Scientist: How does this 93-residue minibinder sit on its target, the HTH-type transcriptional regulator PuuR from Bacillota?

Target: MQKEIGQKINELRTAKGLTLKDLSEKTNLSVSFISQAERGQTSVAIMSLKKIAEALNADLALFFDPPKSKRPLITRSYEQEVFRIEESKFIHSSLSSDIHDKKFEPMVVTILPNLHEEEVIPYSHDSEEFIYVLEGVLTLFLEDNTYELYPGDSAHYSSSTPHNWANFTNRLVKIISVTSPSFFNGK

Starting binder: LRDIIIKALELLLKHAPEEDAEIIREFLDAVKSGEASIEVIEEEELGEVQAYRVVLKYKDKEAKLLIIKEGNRYLVYMKHGGRELHADAIDIN

In silico complex, binder last:
């Protein structure tokens, strides 16, 4: 039986007696975004899901199977574990080793085309992020500005800055993303 | 769709560790013979990219595939029994 992230969000929220507005206030995500995410009608970035999980006092791992492999130091490309939010246009491939007290989470992110230019809502969270474009043209929303990043371009920003990613091209986009703290440093 | 699934499994098999190759080949053979059931969960055309999410079932075994095709390039992700495998390869045939 397939698990749906949007269904899980709804179940946890209602079990805690929270309204959509309550969760919106706790996460600083719009009511419209949360409503659409619960119905599986929008892509949810992993950092947005982390904010929702924190607001629900839930471990982010509840929304995924945990990484199976406990790799020592070397990860082969064909052994990278893939994390994805169902129906998301973002496909995350883990580059992380299982080291003690991990400080950051390195990922490859493959971004499918968003040709209908679905609304991309900037968000903020308590982390630091670095990205590097491997292929394709990434649209980066950062504060009130929009940037196109080409292969070899990078960005480094505090997550307290409103931001988001999009692929408005008709081809794949791939980036390296490094986020601190690690996604799986749950509380 | 069957041909895309066959190609995806062939590409995945090419990179598989030996311990995973048997299960991939089993599904590949079952799809070729028509013995595997194929359930299409999602099929999207996104510009020059096609995305397929399918569930393969054969003899109490289940594999979930995400296949991303861009021209002759395939990104294939397979999950079975807690194992996740992937390939990023060009089909030159």
């Amino acid at each position: 039986m397939q698990k749906e992230i949007g269904q899980k969000i709804n179940e946890l929220r209602t079990a805690k007696g929270l309204t959509l507005k309550d969760l919106s206030e706790k996460t600083n995500l719009s009511v419209s975004f949360i409503s659409q995410a619960e119905r599986g009608q929008t892509s949810v970035a992993i950092m947005s899901l982390k904010k929702i999980a924190e607001a629900l006092n839930a471990d982010l791992a509840l929304f995924f199977d945990p990484p199976k492999s406990k790799r020592p130091l070397i990860t082969r490309s064909y052994e990278q574990e893939v994390f994805r939010i169902e129906e998301s246009k973002f496909i995350h491939s883990s580059l992380s080793s299982d080291i003690h007290d991990k400080k950051f989470e390195p990922m490859v992110v493959t971004i499918l085309p968003n040709l209908h230019e679905e609304e991309v809502i900037p968000y903020s969270h308590d982390s630091e992020e670095f990205i590097y474009v491997l292929e394709g043209v990434l649209t980066l929303f950062l504060e009130d500005n929009t940037y196109e990043l080409y292969p070899g371009d990078s960005a480094h920003y505090s997550s307290s800055t409103p931001h988001n990613w999009a692929n408005f091209t008709n081809r794949l986009v791939k980036i390296i993303s490094v986020t601190s703290p690690s996604f799986f440093n749950g509380k | 769709l069957r041909d895309i699934i066959i190609k995806a499994l062939e590409l995945l098999l090419k990179h598989a560790p030996e311990e995973d190759a048997e299960i991939i080949r089993e599904f590949l053979d079952a799809v070729k013979s028509g013995e595997a059931s194929i359930e299409v969960i999602e099929e999207e055309e996104l510009g020059e990219v096609q995305a397929y999410r399918v569930v393969l079932k054969y003899k109490d075994k289940e594999a979930k595939l995400l296949i991303i095709k861009e021209g002759n390039r395939y990104l294939v992700y397979m999950k079975h029994g807690g194992r996740e495998l992937h390939a990023d390869a060009i089909d030159i045939n």

Colleague: Its strands cover a nonpolar patch formed by the target's Val82, Ile91, Leu112, Pro113 and Leu172, with salt bridges and backbone hydrogen bonds around the edge. All structures and binding effects here are computed and would need testing by experiment. Each variant is built on and compared with the best design so far, the reference.

Scientist: What does Glu48→Tyr/Glu70→Phe do?

Colleague: Glu48 bonds to target Asn170 and pairs with Arg171, while Glu70 bonds to the backbone of target Leu172. Predicted affinity falls sharply, and the binder cannot be placed reliably. Losing these polar contacts may be responsible.

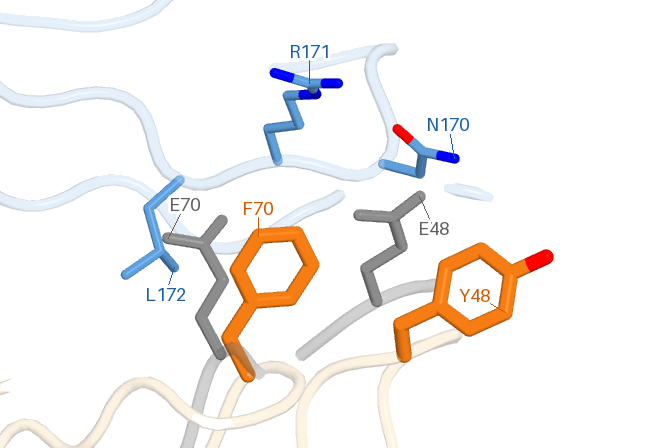
Glu48→Tyr/Glu70→Phe near target Asn170, Arg171 and Leu172, with old side chains gray, new ones orange and target residues blue. Throughout, dashed lines are the polar contacts of just the one model drawn; a bond that most other predictions lack is treated as absent in the text.

Scientist: And Glu44→Ile/His86→Glu?

Colleague: Glu44 pairs with target Lys89; His86 bonds to target Ser77's backbone and touches Tyr78 and Gln80. This is predicted to impair binding. The pose is too uncertain to show why.

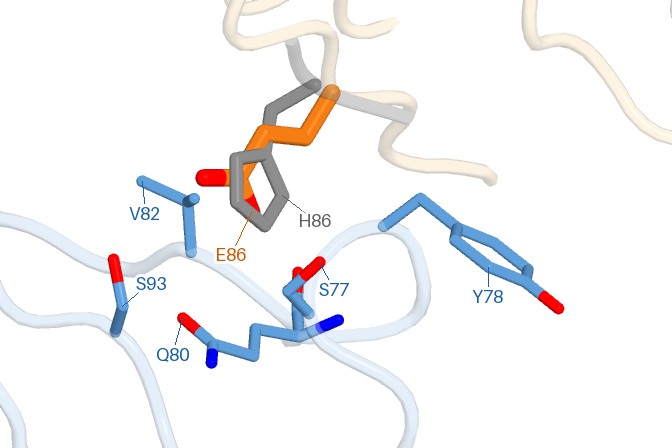
His86→Glu beside target Ser77, Tyr78 and Gln80.

Scientist: What about Glu70→Asp/Glu84→Thr/His86→Tyr?

Colleague: The original residues bond to the target backbone at Leu172, Val82 and Ser77, respectively. The variant is computed to be strongly unfavorable, with no dependable pose. Those bonds may depend on side-chain reach, which even aspartate shortens.

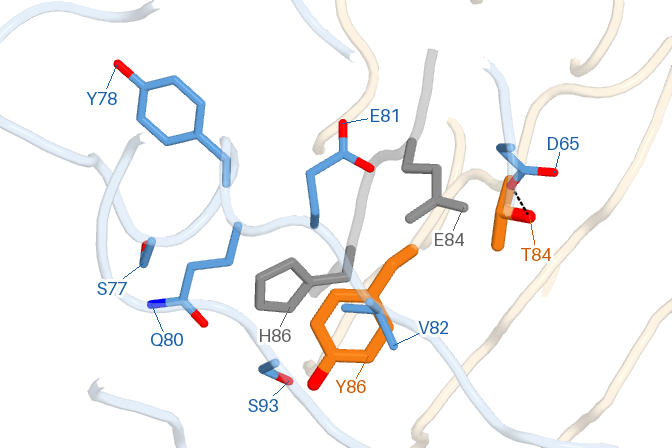
Glu84→Thr/His86→Tyr near target Ser77, Tyr78 and Val82.

Scientist: How does Glu44→Leu/Glu70→Gly/Arg73→Asn/His86→Val fare?

Colleague: These positions engage target Lys89, Leu172, Glu135 and Ser77, respectively. Predicted affinity falls steeply, and the placement is unresolved. Removing so many polar partners together plausibly leaves the binder poorly anchored.

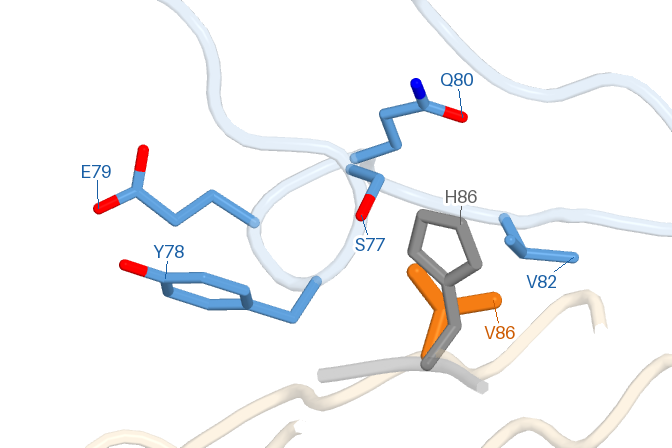
His86→Val with target Ser77, Tyr78 and Gln80.

Scientist: What happens with Ser37→Glu/Leu75→Glu?

Colleague: Ser37 has no lasting target contact, and Leu75 rests on target Leu172. Predicted binding is essentially unchanged, so the starting design remains the reference. Glu37 stays uninvolved, while Glu75 pairs with target Lys174, perhaps offsetting the lost packing.

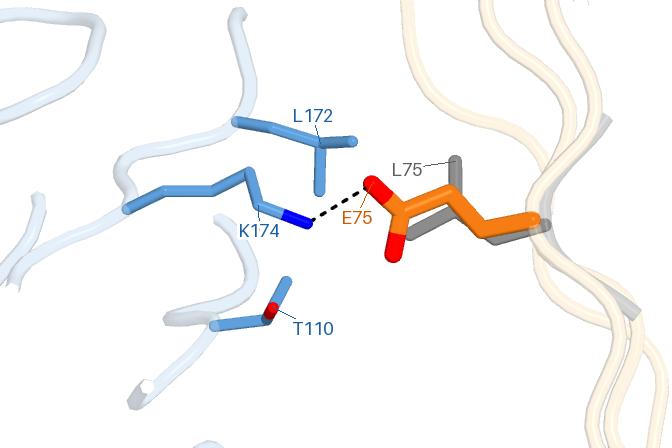
Leu75→Glu near target Thr110, Leu172 and Lys174.

Scientist: And Leu46→Tyr/Arg53→Asp/Tyr77→Phe/Glu84→Ser?

Colleague: Leu46 touches target Leu112 and Pro113, and Arg53 faces the like-charged target Arg84. Tyr77 covers target Val82 and Ile91, and Glu84 bonds to that valine's backbone. The set is predicted to improve binding and becomes the reference.

Asp53 now forms a salt bridge with target Arg84, Tyr46 also reaches target Lys89, Phe77 keeps the old packing, and Ser84 bonds to target Glu81. Turning repulsion into attraction is a likely contributor, though no substitution is isolated.

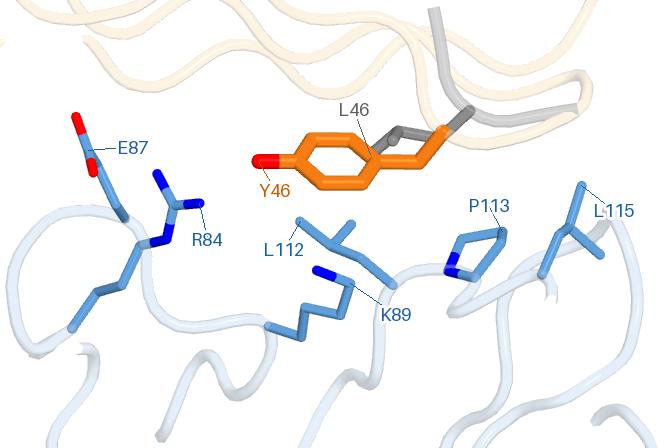
Leu46→Tyr among target Lys89, Leu112 and Pro113.

Scientist: What comes of Glu42→Leu/Asp88→Pro?

Colleague: Glu42 pairs with target Arg84 and touches Glu87; Asp88 pairs with target Lys174. The change is computed to be highly unfavorable. Both salt bridges disappear, and proline, lacking a backbone amide hydrogen, may also disturb its strand.

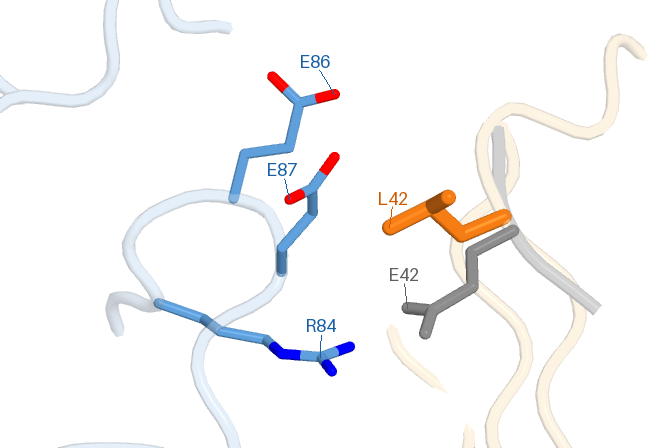
Glu42→Leu beside target Arg84, Glu86 and Glu87.

Scientist: How about Leu75→Phe/Lys79→Tyr?

Colleague: In this reference, Leu75 grazes target Thr110 and Lys174, and Lys79 bonds to target Val82's backbone. Predicted affinity falls. Phe75 lies against target Leu172 and Lys174, but Tyr79 finds no stable partner, so the added packing may not repay the lost lysine.

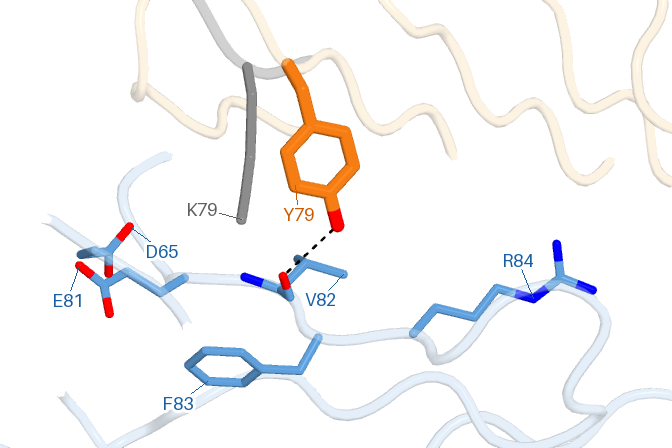
Lys79→Tyr near target Asp65, Glu81 and Val82.

Scientist: What does Ala51→Val/His86→Gln give?

Colleague: Ala51 makes no consistent contact, while His86 holds target Ser77 and Tyr78. This pair is computed to be favorable and is carried forward. Val51 reaches target Leu112, and Gln86 preserves the packing and backbone pairing with target Tyr78. The valine may fill spare room over the nonpolar patch, although either substitution could be responsible.

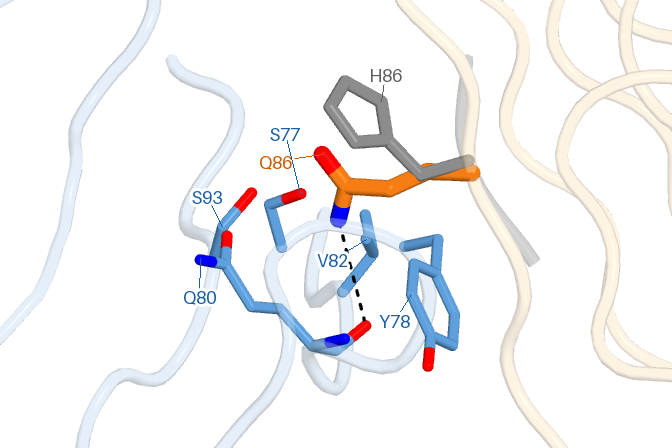
His86→Gln alongside target Ser77, Tyr78 and Gln80.

Scientist: And Ala16→Val/Gly81→Ala?

Colleague: Both sit in loops without persistent target contacts. Predicted affinity rises, making this the reference. Val16 only brushes target Tyr78, Ala81 stays off the interface, and binder Leu75 settles onto target Leu172. The contacts explain little; steadier loops are one possibility.

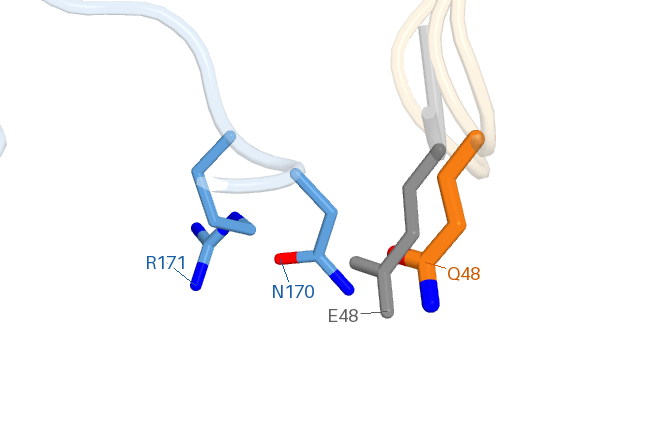
Ala16→Val is not drawn here, where Glu48→Gln appears near target Asn170 and Arg171.

Scientist: Take one step back, to the reference as it stands before those loop substitutions. What does the preceding variant, Glu42→Lys/Glu48→Gln/Asp53→Leu, do there?

Colleague: Glu42 and Asp53 both pair with target Arg84, and Glu48 holds target Asn170 and Arg171. It is predicted to impair binding. Lys42 pairs with target Glu87, but Leu53 disengages and Gln48 barely reaches its partners, probably a net loss. That reference therefore passes unchanged to Ala16→Val/Gly81→Ala, which is carried forward.

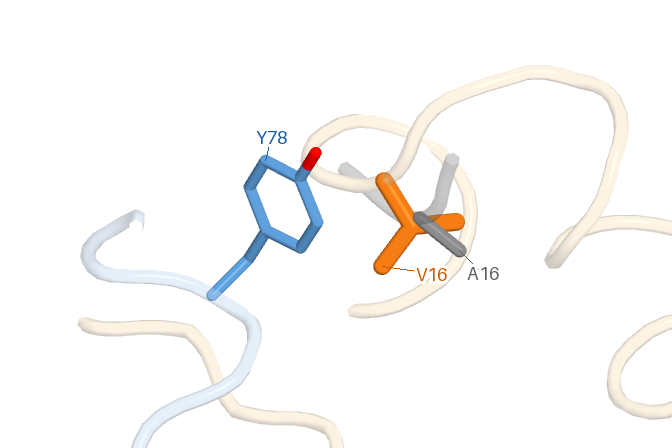
Ala16→Val beside target Tyr78.

Scientist: From there, what about Glu44→Lys/Glu48→Asn/Ile68→Val?

Colleague: Glu44 has no regular partner by now, Glu48 engages target Asn170 and Arg171, and Ile68 touches target Ile91, Leu112 and Leu172. The variant is predicted to improve binding and becomes the reference. Lys44 remains free, Asn48 keeps the backbone pairing without the salt bridge, and Val68 touches only target Leu172. These thinner contacts do not explain the gain.

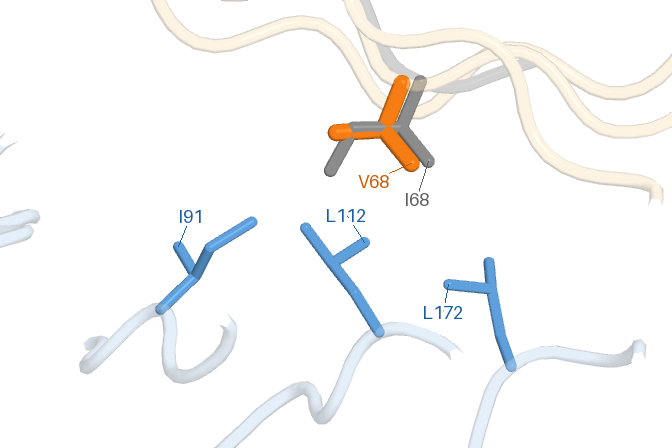
Ile68→Val among target Ile91, Leu112 and Leu172.

Scientist: What follows from Val49→Met/Lys79→Arg/Ser84→Ala/Gln86→Met?

Colleague: Val49 sits against target Pro113 and Leu172, Lys79 and Ser84 engage target Glu81, and Gln86 bonds to target Tyr78 and Gln80. Predicted affinity falls. Met49 packs more widely and Arg79 keeps the salt bridge, but hydrogen bonds to target Glu81 and Gln80 vanish, as does binder Glu70's hold on target Leu172. Those losses may outweigh the extra packing.

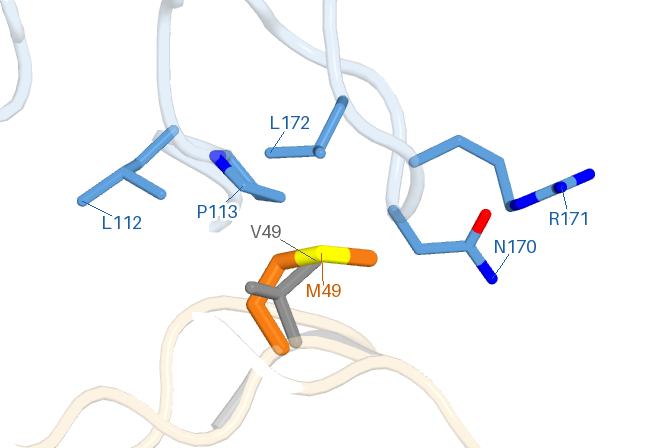
Val49→Met near target Leu112, Pro113 and Leu172.

Scientist: And Ile41→Arg/Tyr46→Ile/Gly47→Ser/Leu85→Ala?

Colleague: Ile41 touches target Glu86, Tyr46 covers target Lys89, Leu112 and Pro113, and the other two make glancing contacts. This is computed to be unfavorable. Arg41 shifts to target Met1, Ile46 keeps the same partners, and Ser47 meets target Pro113 and Asn170. Binder Asn48 loses its backbone pairing, perhaps because the loop needs glycine's flexibility.

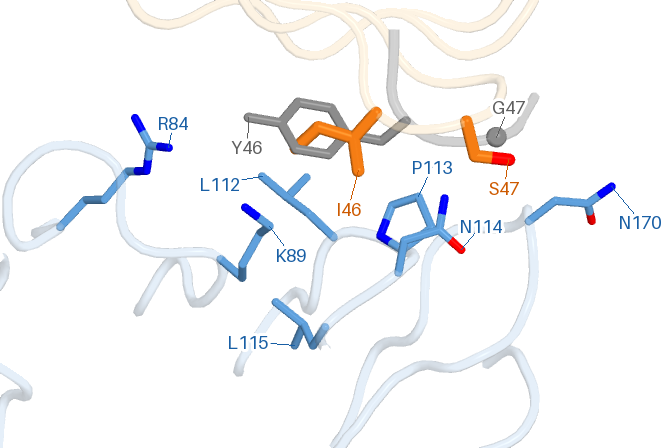
Tyr46→Ile/Gly47→Ser with target Lys89, Leu112, Pro113 and Asn170.

Scientist: How does His15→Tyr/Tyr46→Glu/Asn48→Glu/Gln86→Trp compare?

Colleague: His15 skims target Tyr78, Tyr46 packs as before, and Asn48 and Gln86 pair with the target backbone at Asn170 and Tyr78. It is predicted to impair binding greatly. Yet Glu46 and Glu48 form salt bridges with target Lys89 and Arg171, and Trp86 keeps the backbone pairing. The contacts give no clear explanation, though stripping water from Glu46 beside a nonpolar patch could be costly.

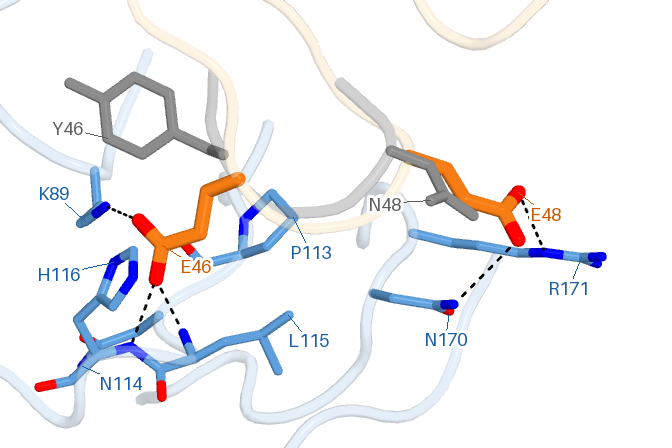
Tyr46→Glu/Asn48→Glu near target Lys89, Pro113, Asn170 and Arg171.

Scientist: What about Leu66→Lys/Glu70→His/Leu75→Phe?

Colleague: The leucines rest on target Ile91 and Leu172, and Glu70 engages target Arg171 and Leu172. Predicted affinity falls sharply, leaving no trustworthy pose. Burying a lysine or losing Glu70 could each contribute.

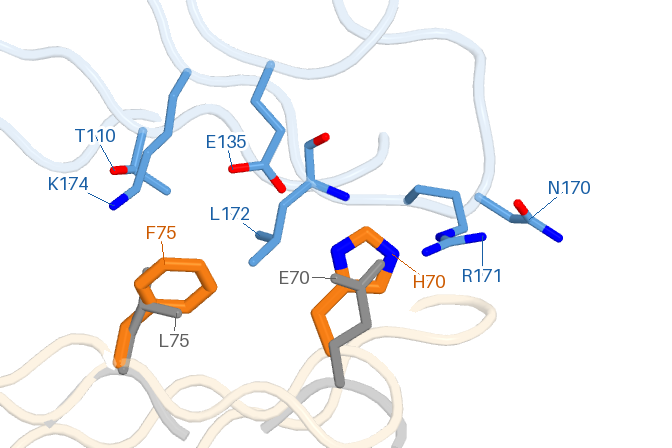
Glu70→His/Leu75→Phe, overlaid on the reference pose, near target Arg171, Leu172 and Lys174.

Scientist: And Pro17→Phe/Ile41→Arg/Val49→Asn?

Colleague: Pro17 touches target Tyr78, Ile41 target Glu86, and Val49 target Pro113 and Leu172. The combination is computed to be unfavorable. Phe17 keeps its partner and Arg41 pairs with target Glu86, but Asn49 loses target Pro113, and binder Glu70 releases target Leu172. That release also accompanies Met49, suggesting that valine's compact shape suits this spot.

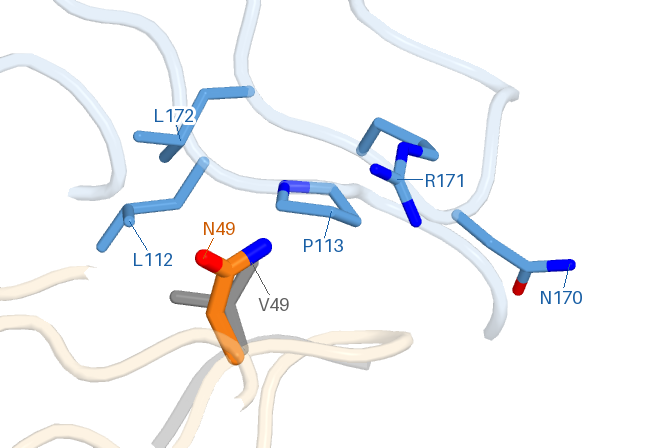
Val49→Asn beside target Pro113, Arg171 and Leu172.

Scientist: Which design is best overall?

Colleague: The one combining Leu46→Tyr/Arg53→Asp/Tyr77→Phe/Glu84→Ser, Ala51→Val/His86→Gln, Ala16→Val/Gly81→Ala and Glu44→Lys/Glu48→Asn/Ile68→Val. Its predicted binding is far better than the starting design's, and its interface is modelled with confidence.

Final binder: LRDIIIKALELLLKHVPEEDAEIIREFLDAVKSGEASIEVIEEKEYGNVQVYDVVLKYKDKEAKLLIVKEGNRYLVFMKHAGRSLQADAIDIN

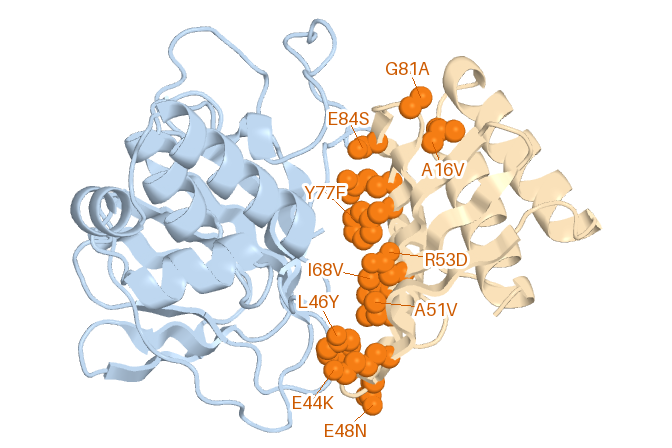
The final complex, with the target pale blue, the binder pale orange and side chains that differ from the start as orange spheres.

Scientist: So what does this target want from a binder?

Colleague: The predictions favor a nonpolar center: binder valines 49, 51 and 68, leucines 66 and 75, and aromatic residues at 46 and 77, covering target Val82, Ile91, Leu112, Pro113 and Leu172. Around it they favor matched charges, with binder Glu42 and Asp53 facing target Arg84, Asp88 facing target Lys174, and Arg73, Lys79 and Arg83 facing target glutamates. Binder Asn48, Glu70, Ser84 and Gln86 supply hydrogen bonds to target Asn170, Leu172, Glu81 and Tyr78, respectively.

They disfavor variants that replace binder Glu70, remove the acids facing target Arg84, put charge at 46 or 66, exchange Val49, or place proline at 88. Since the substitutions come in groups, each single-position preference remains an inference.